# A minibinder interface on the Bacillales protein MutT

A tryptophan on a helix marks one end of this site on MutT, a protein from Bacillales. Beside it runs a histidine-bearing loop, and further across lies a strand carrying a lysine. A 67-residue minibinder is modelled against this surface. Every structure here is computed, and each effect on binding comes from calculation rather than experiment.

Target sequence: MIKYNLCLIRRGTKILLLNREFPTWLGCWNGVGGKLEENEQPRDSVIREVYEETQINSPDLQFKGLITWSTPEGSDFGGMYLYLADIPEDYHYQTPLKTDEGILDWKEIDWILHPENRGMASNIPTCLEKVLYDEQCFNHHSIFADGQMVEQISTVIDSEIESDKNLRKEYLRTYSRRHTLT

Starting binder: GKLEIYVLVFLIQKDGKYYLYINIRDENGNKVDFLFEITKEEFEELKELFDKYFPYSGYYYQYYVVR

In the starting model, the binder's first strand runs past the target's Leu26, Trp29, Ile103 and Pro96, while its second strand meets the target's Glu21. The binder's Pro55 and Tyr56, in a loop, reach the target's Trp111 and the loop from His114 to Gly119. Each step alters the binder and is compared with the parent sequence, meaning the best design up to that point.

## The surface around the target's Glu21 and Leu26

Substituting Arg25 to Ala, in the second strand, leaves predicted binding about the same. The arginine donates a hydrogen bond to the backbone of the target's Glu21 and rests against both that residue and Leu26, whereas alanine only grazes Leu26. These contacts appear dispensable, but the parent sequence is retained.

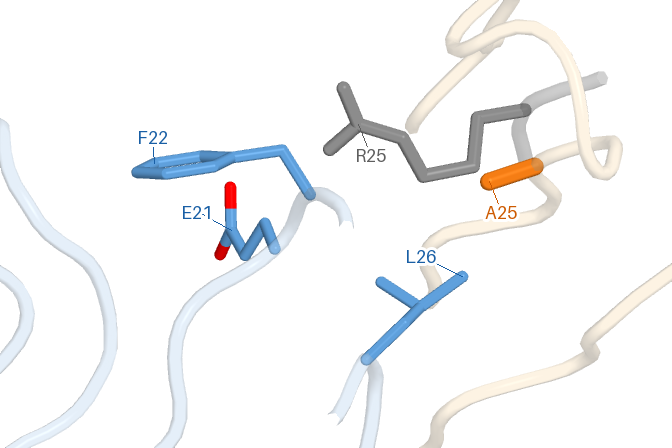
Arg25 to Ala beside the target's Glu21, Phe22 and Leu26, with the old side chain in gray, the new one in orange and target residues in blue. The close-ups each come from a single predicted structure, whose polar contacts are dashed; the text goes by what most predictions agree on, which may be fewer bonds.

Together, Tyr6 to Phe, Asn23 to Tyr and Tyr60 to Phe are computed to be neutral. Phe6 keeps its contact with the target's Leu26, while Phe60 gives up a faint one with Gly27. Tyr23 lies against the target's Glu21 and hydrogen-bonds to its backbone, but the binder's Arg25 stops packing there, so one contact may simply replace another.

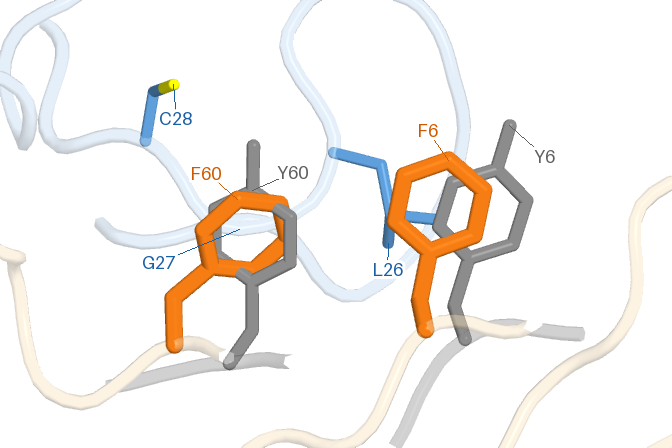
Tyr60 to Phe and Tyr6 to Phe, with the target's Leu26, Gly27 and Cys28.

## The strands facing the target's Pro96, Lys98 and Ile103

With Leu11 to Phe, Ile12 to Trp and Pro55 to Gly, the design is less likely to bind, by the model, and cannot be placed reliably. In the parent sequence, Ile12 nestles against the target's Pro96, Lys98 and Ile103, Leu11 brushes Pro96, and the backbone of Pro55 bonds to Trp111. Tryptophan may crowd the space isoleucine fills, though the three substitutions cannot be separated.

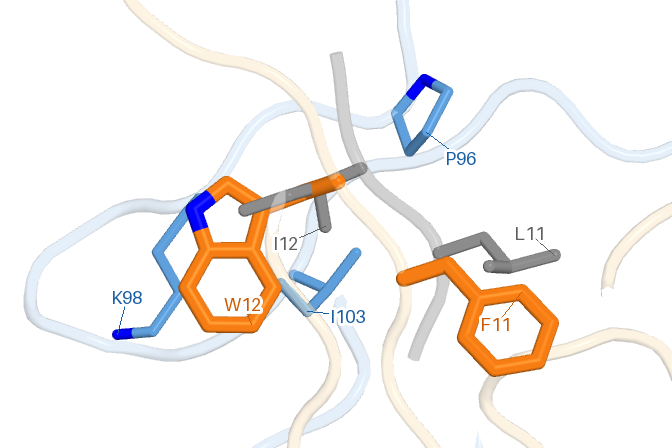
Ile12 to Trp and Leu11 to Phe, near the target's Pro96, Lys98 and Ile103.

Combining Leu11 to Trp, Ile12 to Val and Lys14 to Phe makes little difference to predicted binding. Valine keeps the target's Lys98 and Ile103 but releases Pro96, which the binder's Trp11 and Phe43 now cover. Phe14 adds contact with the target's Lys98. Despite the added aromatic surface, the parent sequence stands.

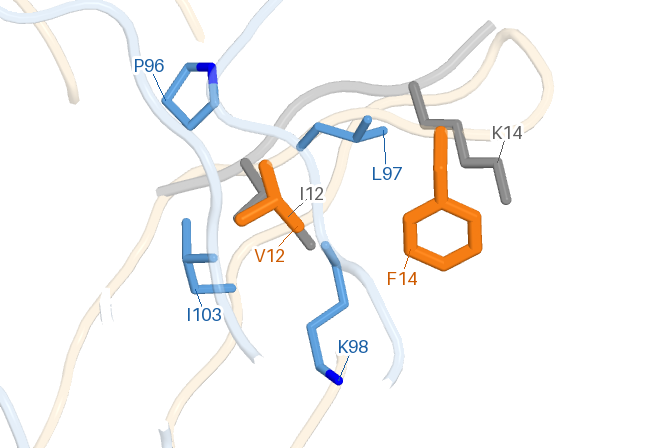
Ile12 to Val and Lys14 to Phe, with the target's Pro96, Leu97, Lys98 and Ile103.

Lys14 to Pro is computed to be unfavorable, and no dependable complex emerges. The lysine has no stable target contact to lose, which points to the backbone. Proline lacks an amide hydrogen and restricts the chain, so it probably distorts the strand beside the binder's Gln13, whose main chain pairs with the target's Pro96.

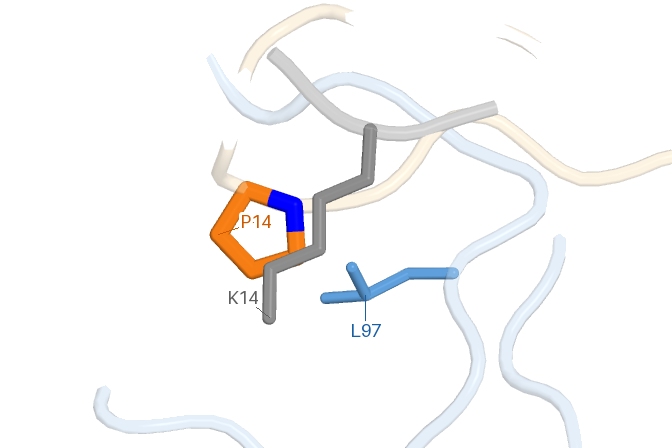
Lys14 to Pro, near the target's Leu97.

After Gln13 to Ile, the binder is predicted to bind more tightly, and this becomes the parent sequence. Glutamine touches the target's Gln94 and Pro96 and hydrogen-bonds to the backbone of Thr95. Isoleucine keeps only the Gln94 contact and the main-chain bond to Pro96. Fewer contacts do not explain a gain, but β-branched residues favor strands, and isoleucine may steady this pairing edge.

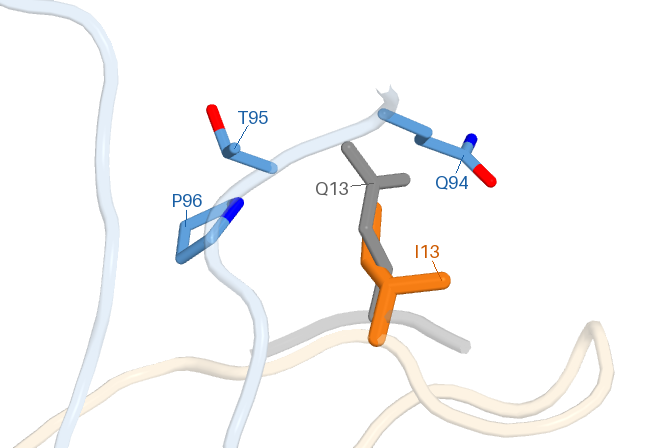
Gln13 to Ile, alongside the target's Gln94, Thr95 and Pro96.

Asn23 to Leu has no clear effect on predicted binding and is not kept. Leucine sits more fully against the target's Glu21 than asparagine does. Elsewhere, the binder's Ile13 gains contact with the target's Pro96, while its Tyr60 leaves Gly27.

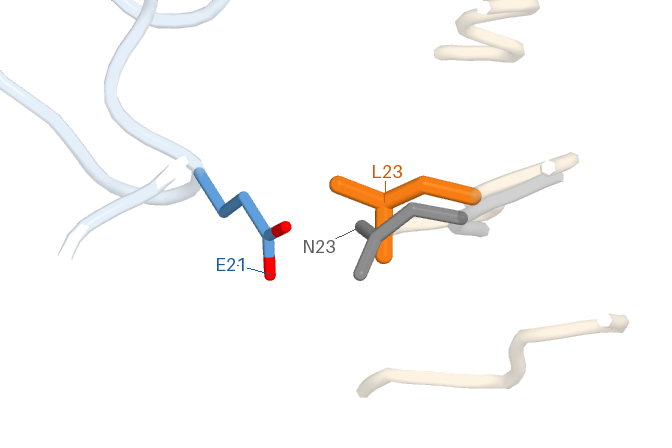
Asn23 to Leu, next to the target's Glu21.

Ile12 to Val, now alone, is computed to be strongly favorable and is carried forward. Both side chains contact the target's Lys98 and Ile103, so the differences lie elsewhere. The binder's Lys14 now reaches Lys98 and its Tyr18 hydrogen-bonds to the target's Gln94, while contacts with the target's Leu26, Gly27 and Gly119 are lost. Removing one carbon may let the strand settle closer around Lys98. The earlier neutral result with valine involved two other substitutions and a parent sequence still carrying Gln13.

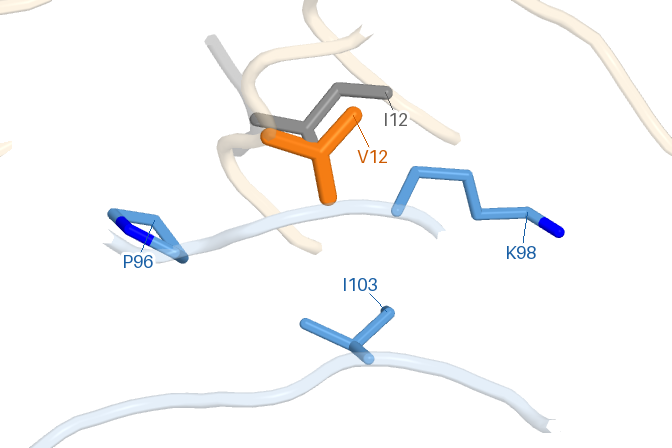
Ile12 to Val, among the target's Pro96, Lys98 and Ile103.

The Val12 to Trp variant is predicted to bind more weakly. Tryptophan still touches the target's Lys98 and Ile103, but the binder's Tyr21 loses both, and its Tyr18 no longer bonds to the target's Gln94. The large ring seems to displace its neighbors, consistent with a space suited to a small side chain.

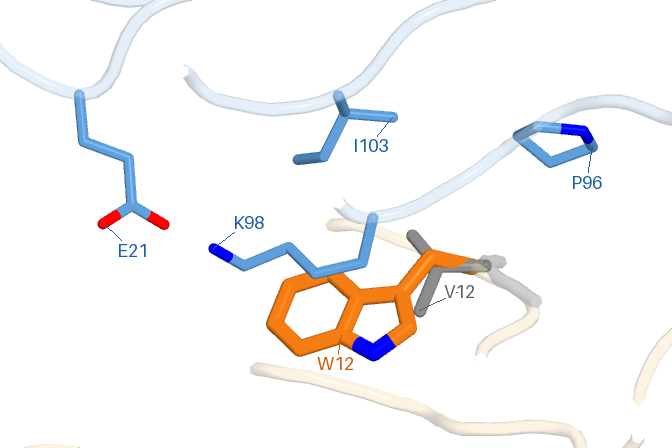
Val12 to Trp, with the target's Glu21, Pro96, Lys98 and Ile103.

## The central aromatic residues and their neighbors

Tyr21 to Phe, Pro55 to Gly and Ser57 to Gln together leave the design about as likely to bind, by the model. Phe21 stays against the target's Lys98 and Ile103 but loses Glu21. Gly55 preserves the backbone bond to the target's Trp111, which evidently does not require proline. Gln57 only skims the target's Trp111, Arg118 and Gly119.

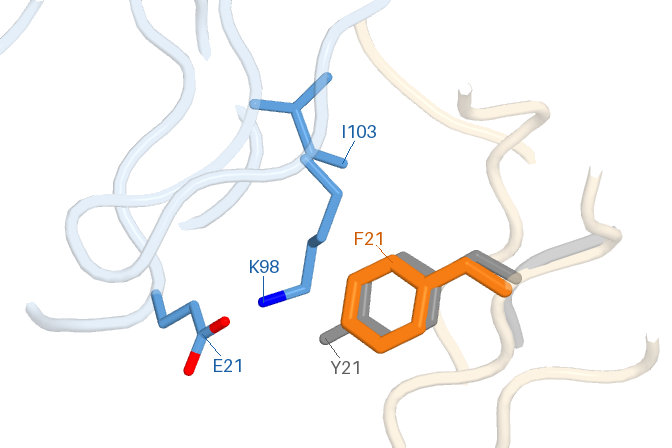
Tyr21 to Phe, from the combined variant, near the target's Glu21, Lys98 and Ile103.

On its own, Tyr21 to Phe is also computed to be neutral, so tyrosine stays. The ring contacts the target's Glu21, Lys98 and Ile103 as before, and only the hydrogen bond to Glu21 disappears. That bond seems to add little, perhaps because water can satisfy the glutamate equally well.

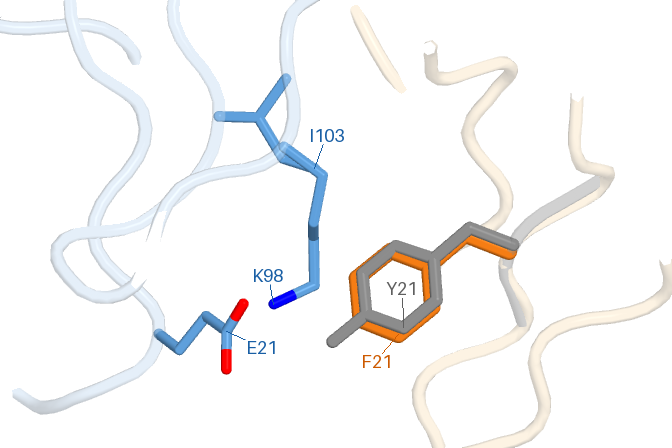
Tyr21 to Phe alone, with the target's Glu21, Lys98 and Ile103.

A design carrying Val12 to Met, Ile13 to Ser and Phe43 to Leu is far less likely to bind, by the model, and docks differently. Met12 meets the target's Pro96 instead of Lys98 and Ile103. Ser13 loses the main-chain bonds that isoleucine now makes to the target's Pro96 and Lys98, and Leu43, in the binder's helix, no longer reaches Pro96. Replacing two β-branched residues plausibly loosens the strand pairing, although no single substitution can be blamed.

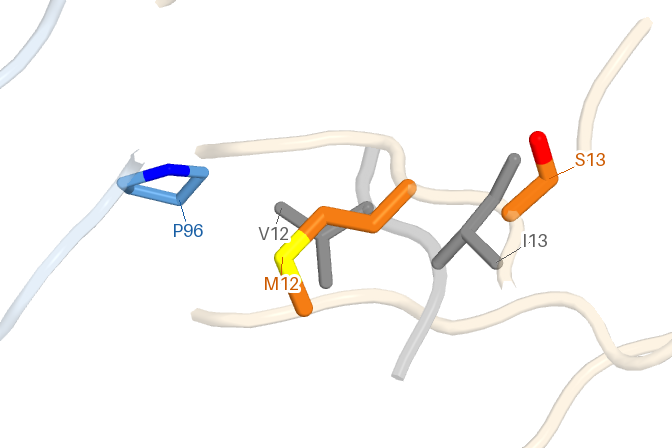
Ile13 to Ser and Val12 to Met near the target's Pro96, with the old binder laid onto the new pose.

The combination of Phe10 to Asn, Pro55 to Val and Tyr59 to Leu is computed to be unfavorable. Phe10 spans the target's Asn19, Trp29 and Ile103, whereas asparagine reaches only Ile103. Leu59 takes up the other two and bonds through its backbone to the target's Gly27, and Val55 keeps the bond to Trp111. A small polar residue on this largely hydrophobic patch is a likely cause, but it is not tested alone.

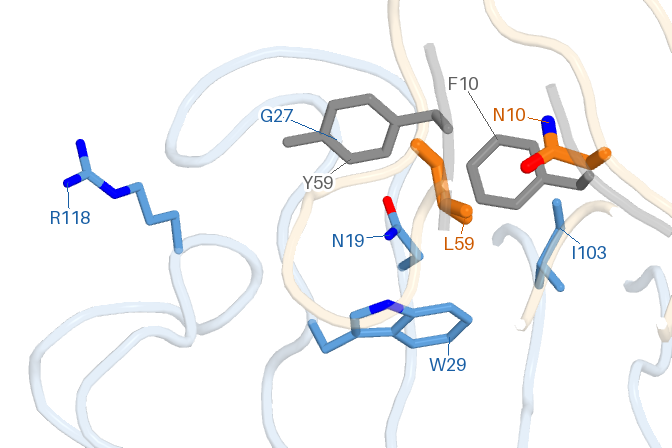
Tyr59 to Leu and Phe10 to Asn, with the target's Asn19, Gly27, Trp29, Ile103 and Arg118.

With Asn23 to Leu, Leu35 to Phe and Ser57 to Gln, the binder is predicted to bind more tightly, and all three enter the parent sequence. Phe35, in the third strand, reaches the target's Lys98, which leucine does not; an aromatic ring suits lysine's long aliphatic stem. Leu23 rests on the target's Glu21, and Gln57 lightly touches Trp29, Trp111 and Gly119. The binder's Arg25 gains the target's Phe22, and its Lys31 forms a salt bridge with Glu21, though close to the like charge of Lys98. Leu23 and Gln57 each appear in earlier neutral steps, making Phe35 an attractive but unproven explanation.

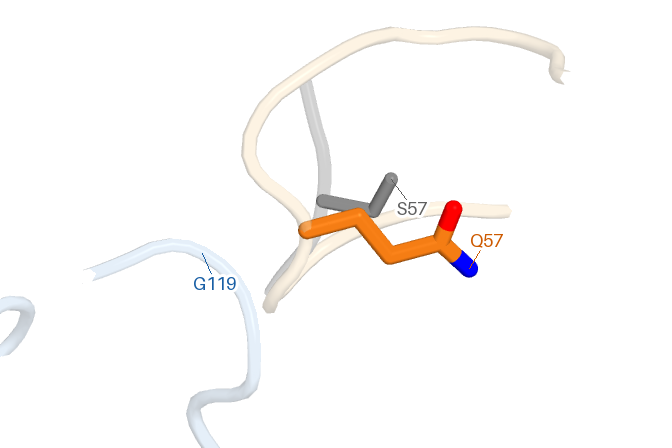
Ser57 to Gln, beside the target's Gly119.

## The Trp111 region and the paired strand edge

Ile13 to Tyr, Tyr21 to Asn and Tyr56 to His jointly make binding less likely, by the model. Tyr13 keeps the main-chain pairing but loses side-chain contact with the target's Pro96. Asn21 trades the ring's contacts for a hydrogen bond to the target's Lys98. His56 bonds to the target's Glu116 but no longer covers Trp111 or Asn117. The binder's Asp33 gains a salt bridge with the target's Lys98, while its Gly58 loses a bond to Asn19. The new polar interactions apparently fail to repay the lost packing.

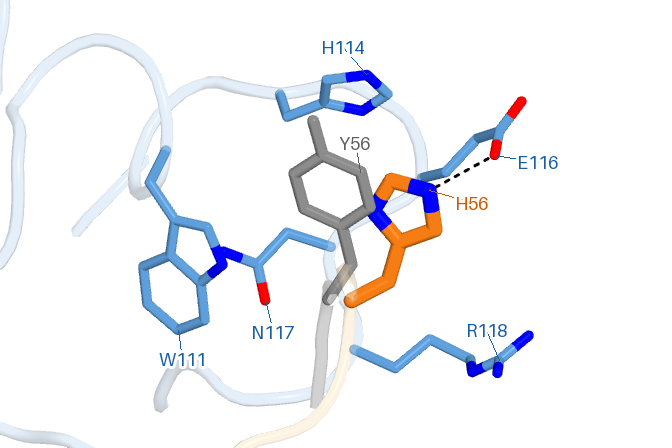
Tyr56 to His, with the target's Trp111, His114, Glu116, Asn117 and Arg118.

Leu8 to Val, Phe10 to Ala and Val12 to Trp are together computed to be strongly unfavorable, leaving no trustworthy binding arrangement. The original residues line one face of the first strand, meeting the target's Leu26, Asn19, Ile103 and Lys98. Shrinking two probably leaves gaps, while the third introduces a tryptophan already unfavorable alone.

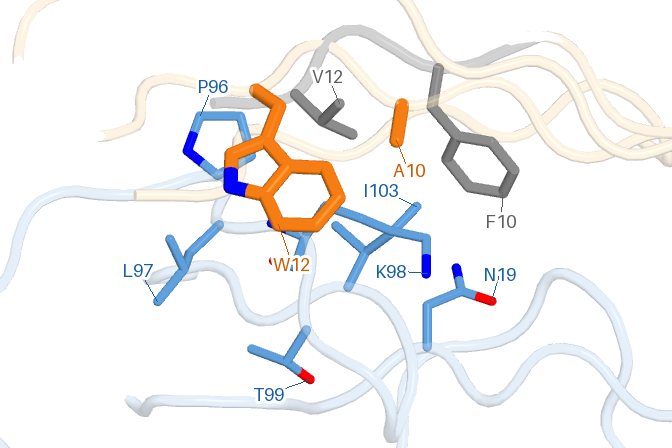
Val12 to Trp and Phe10 to Ala, with the variant laid onto the earlier design's pose near the target's Asn19, Pro96, Lys98 and Ile103.

Predicted binding is essentially unchanged by Tyr56 to Phe, and the parent sequence remains. Phenylalanine keeps the contacts with the target's Trp111, His114, Glu116 and Asn117 and the main-chain bond to Arg118. Only the hydrogen bond to His114 goes, suggesting that the hydroxyl is again expendable.

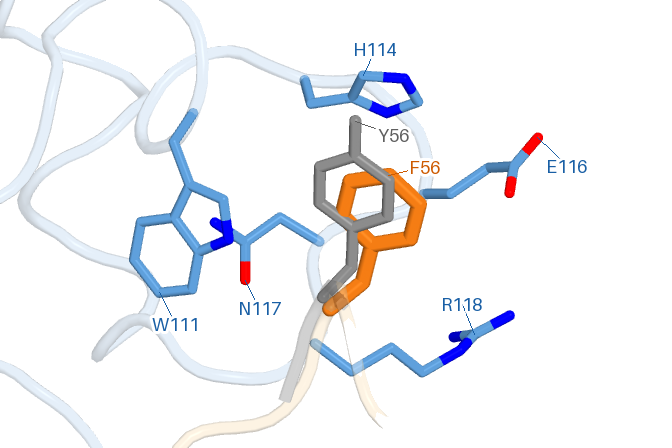
Tyr56 to Phe, among the target's Trp111, His114, Glu116, Asn117 and Arg118.

Ile13 to Pro makes the design far less likely to bind, by the model, and its placement becomes uncertain. Isoleucine lies against the target's Gln94 and Pro96 and pairs through its backbone with Pro96 and Lys98. Proline cannot donate a backbone hydrogen bond, so it probably breaks that pairing directly.

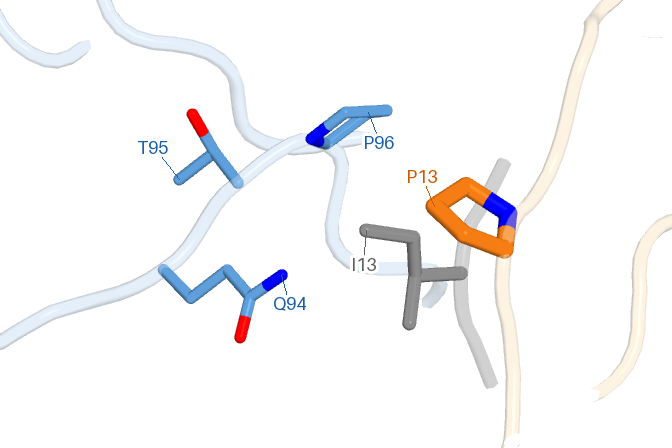
Ile13 to Pro, beside the target's Gln94, Thr95 and Pro96.

## What the target asks of a binder

The best design carries Ile12 to Val, Gln13 to Ile, Asn23 to Leu, Leu35 to Phe and Ser57 to Gln. It is predicted to bind far more tightly than the starting binder, with a confidently modelled interface.

Final binder: GKLEIYVLVFLVIKDGKYYLYILIRDENGNKVDFFFEITKEEFEELKELFDKYFPYQGYYYQYYVVR

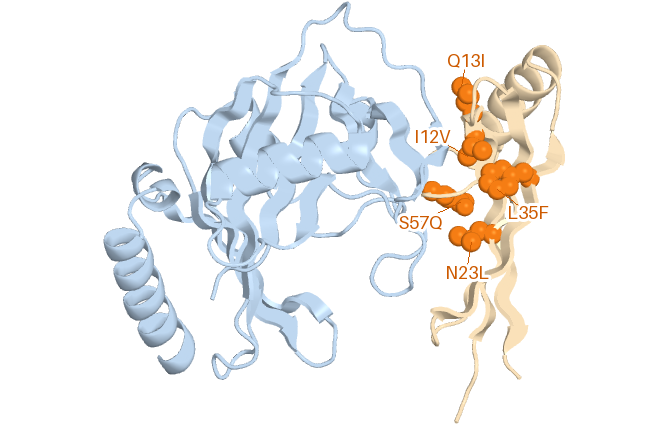
The final complex, with the target in pale blue, the binder in pale orange and the side chains that differ from the start as orange spheres.

The predictions favor a binder strand paired through its backbone with the target's Pro96 and Lys98. Binder position 12 does best with a small β-branched residue, valine, against the target's Lys98 and Ile103, and position 13 with isoleucine beside Gln94 and Pro96. These two preferences rest on single substitutions.

Combined substitutions suggest, less firmly, aromatic rings at binder position 10 over the target's Asn19 and Ile103, at 21 and 35 around Lys98, and at 56 against Trp111 and its neighboring loop. Tyrosine and phenylalanine serve about equally at 21 and 56, and the binder's Arg25 and Pro55 appear replaceable. The predictions disfavor proline at 13 or 14, tryptophan at 12, and combinations that exchange the interface rings for smaller or more polar side chains.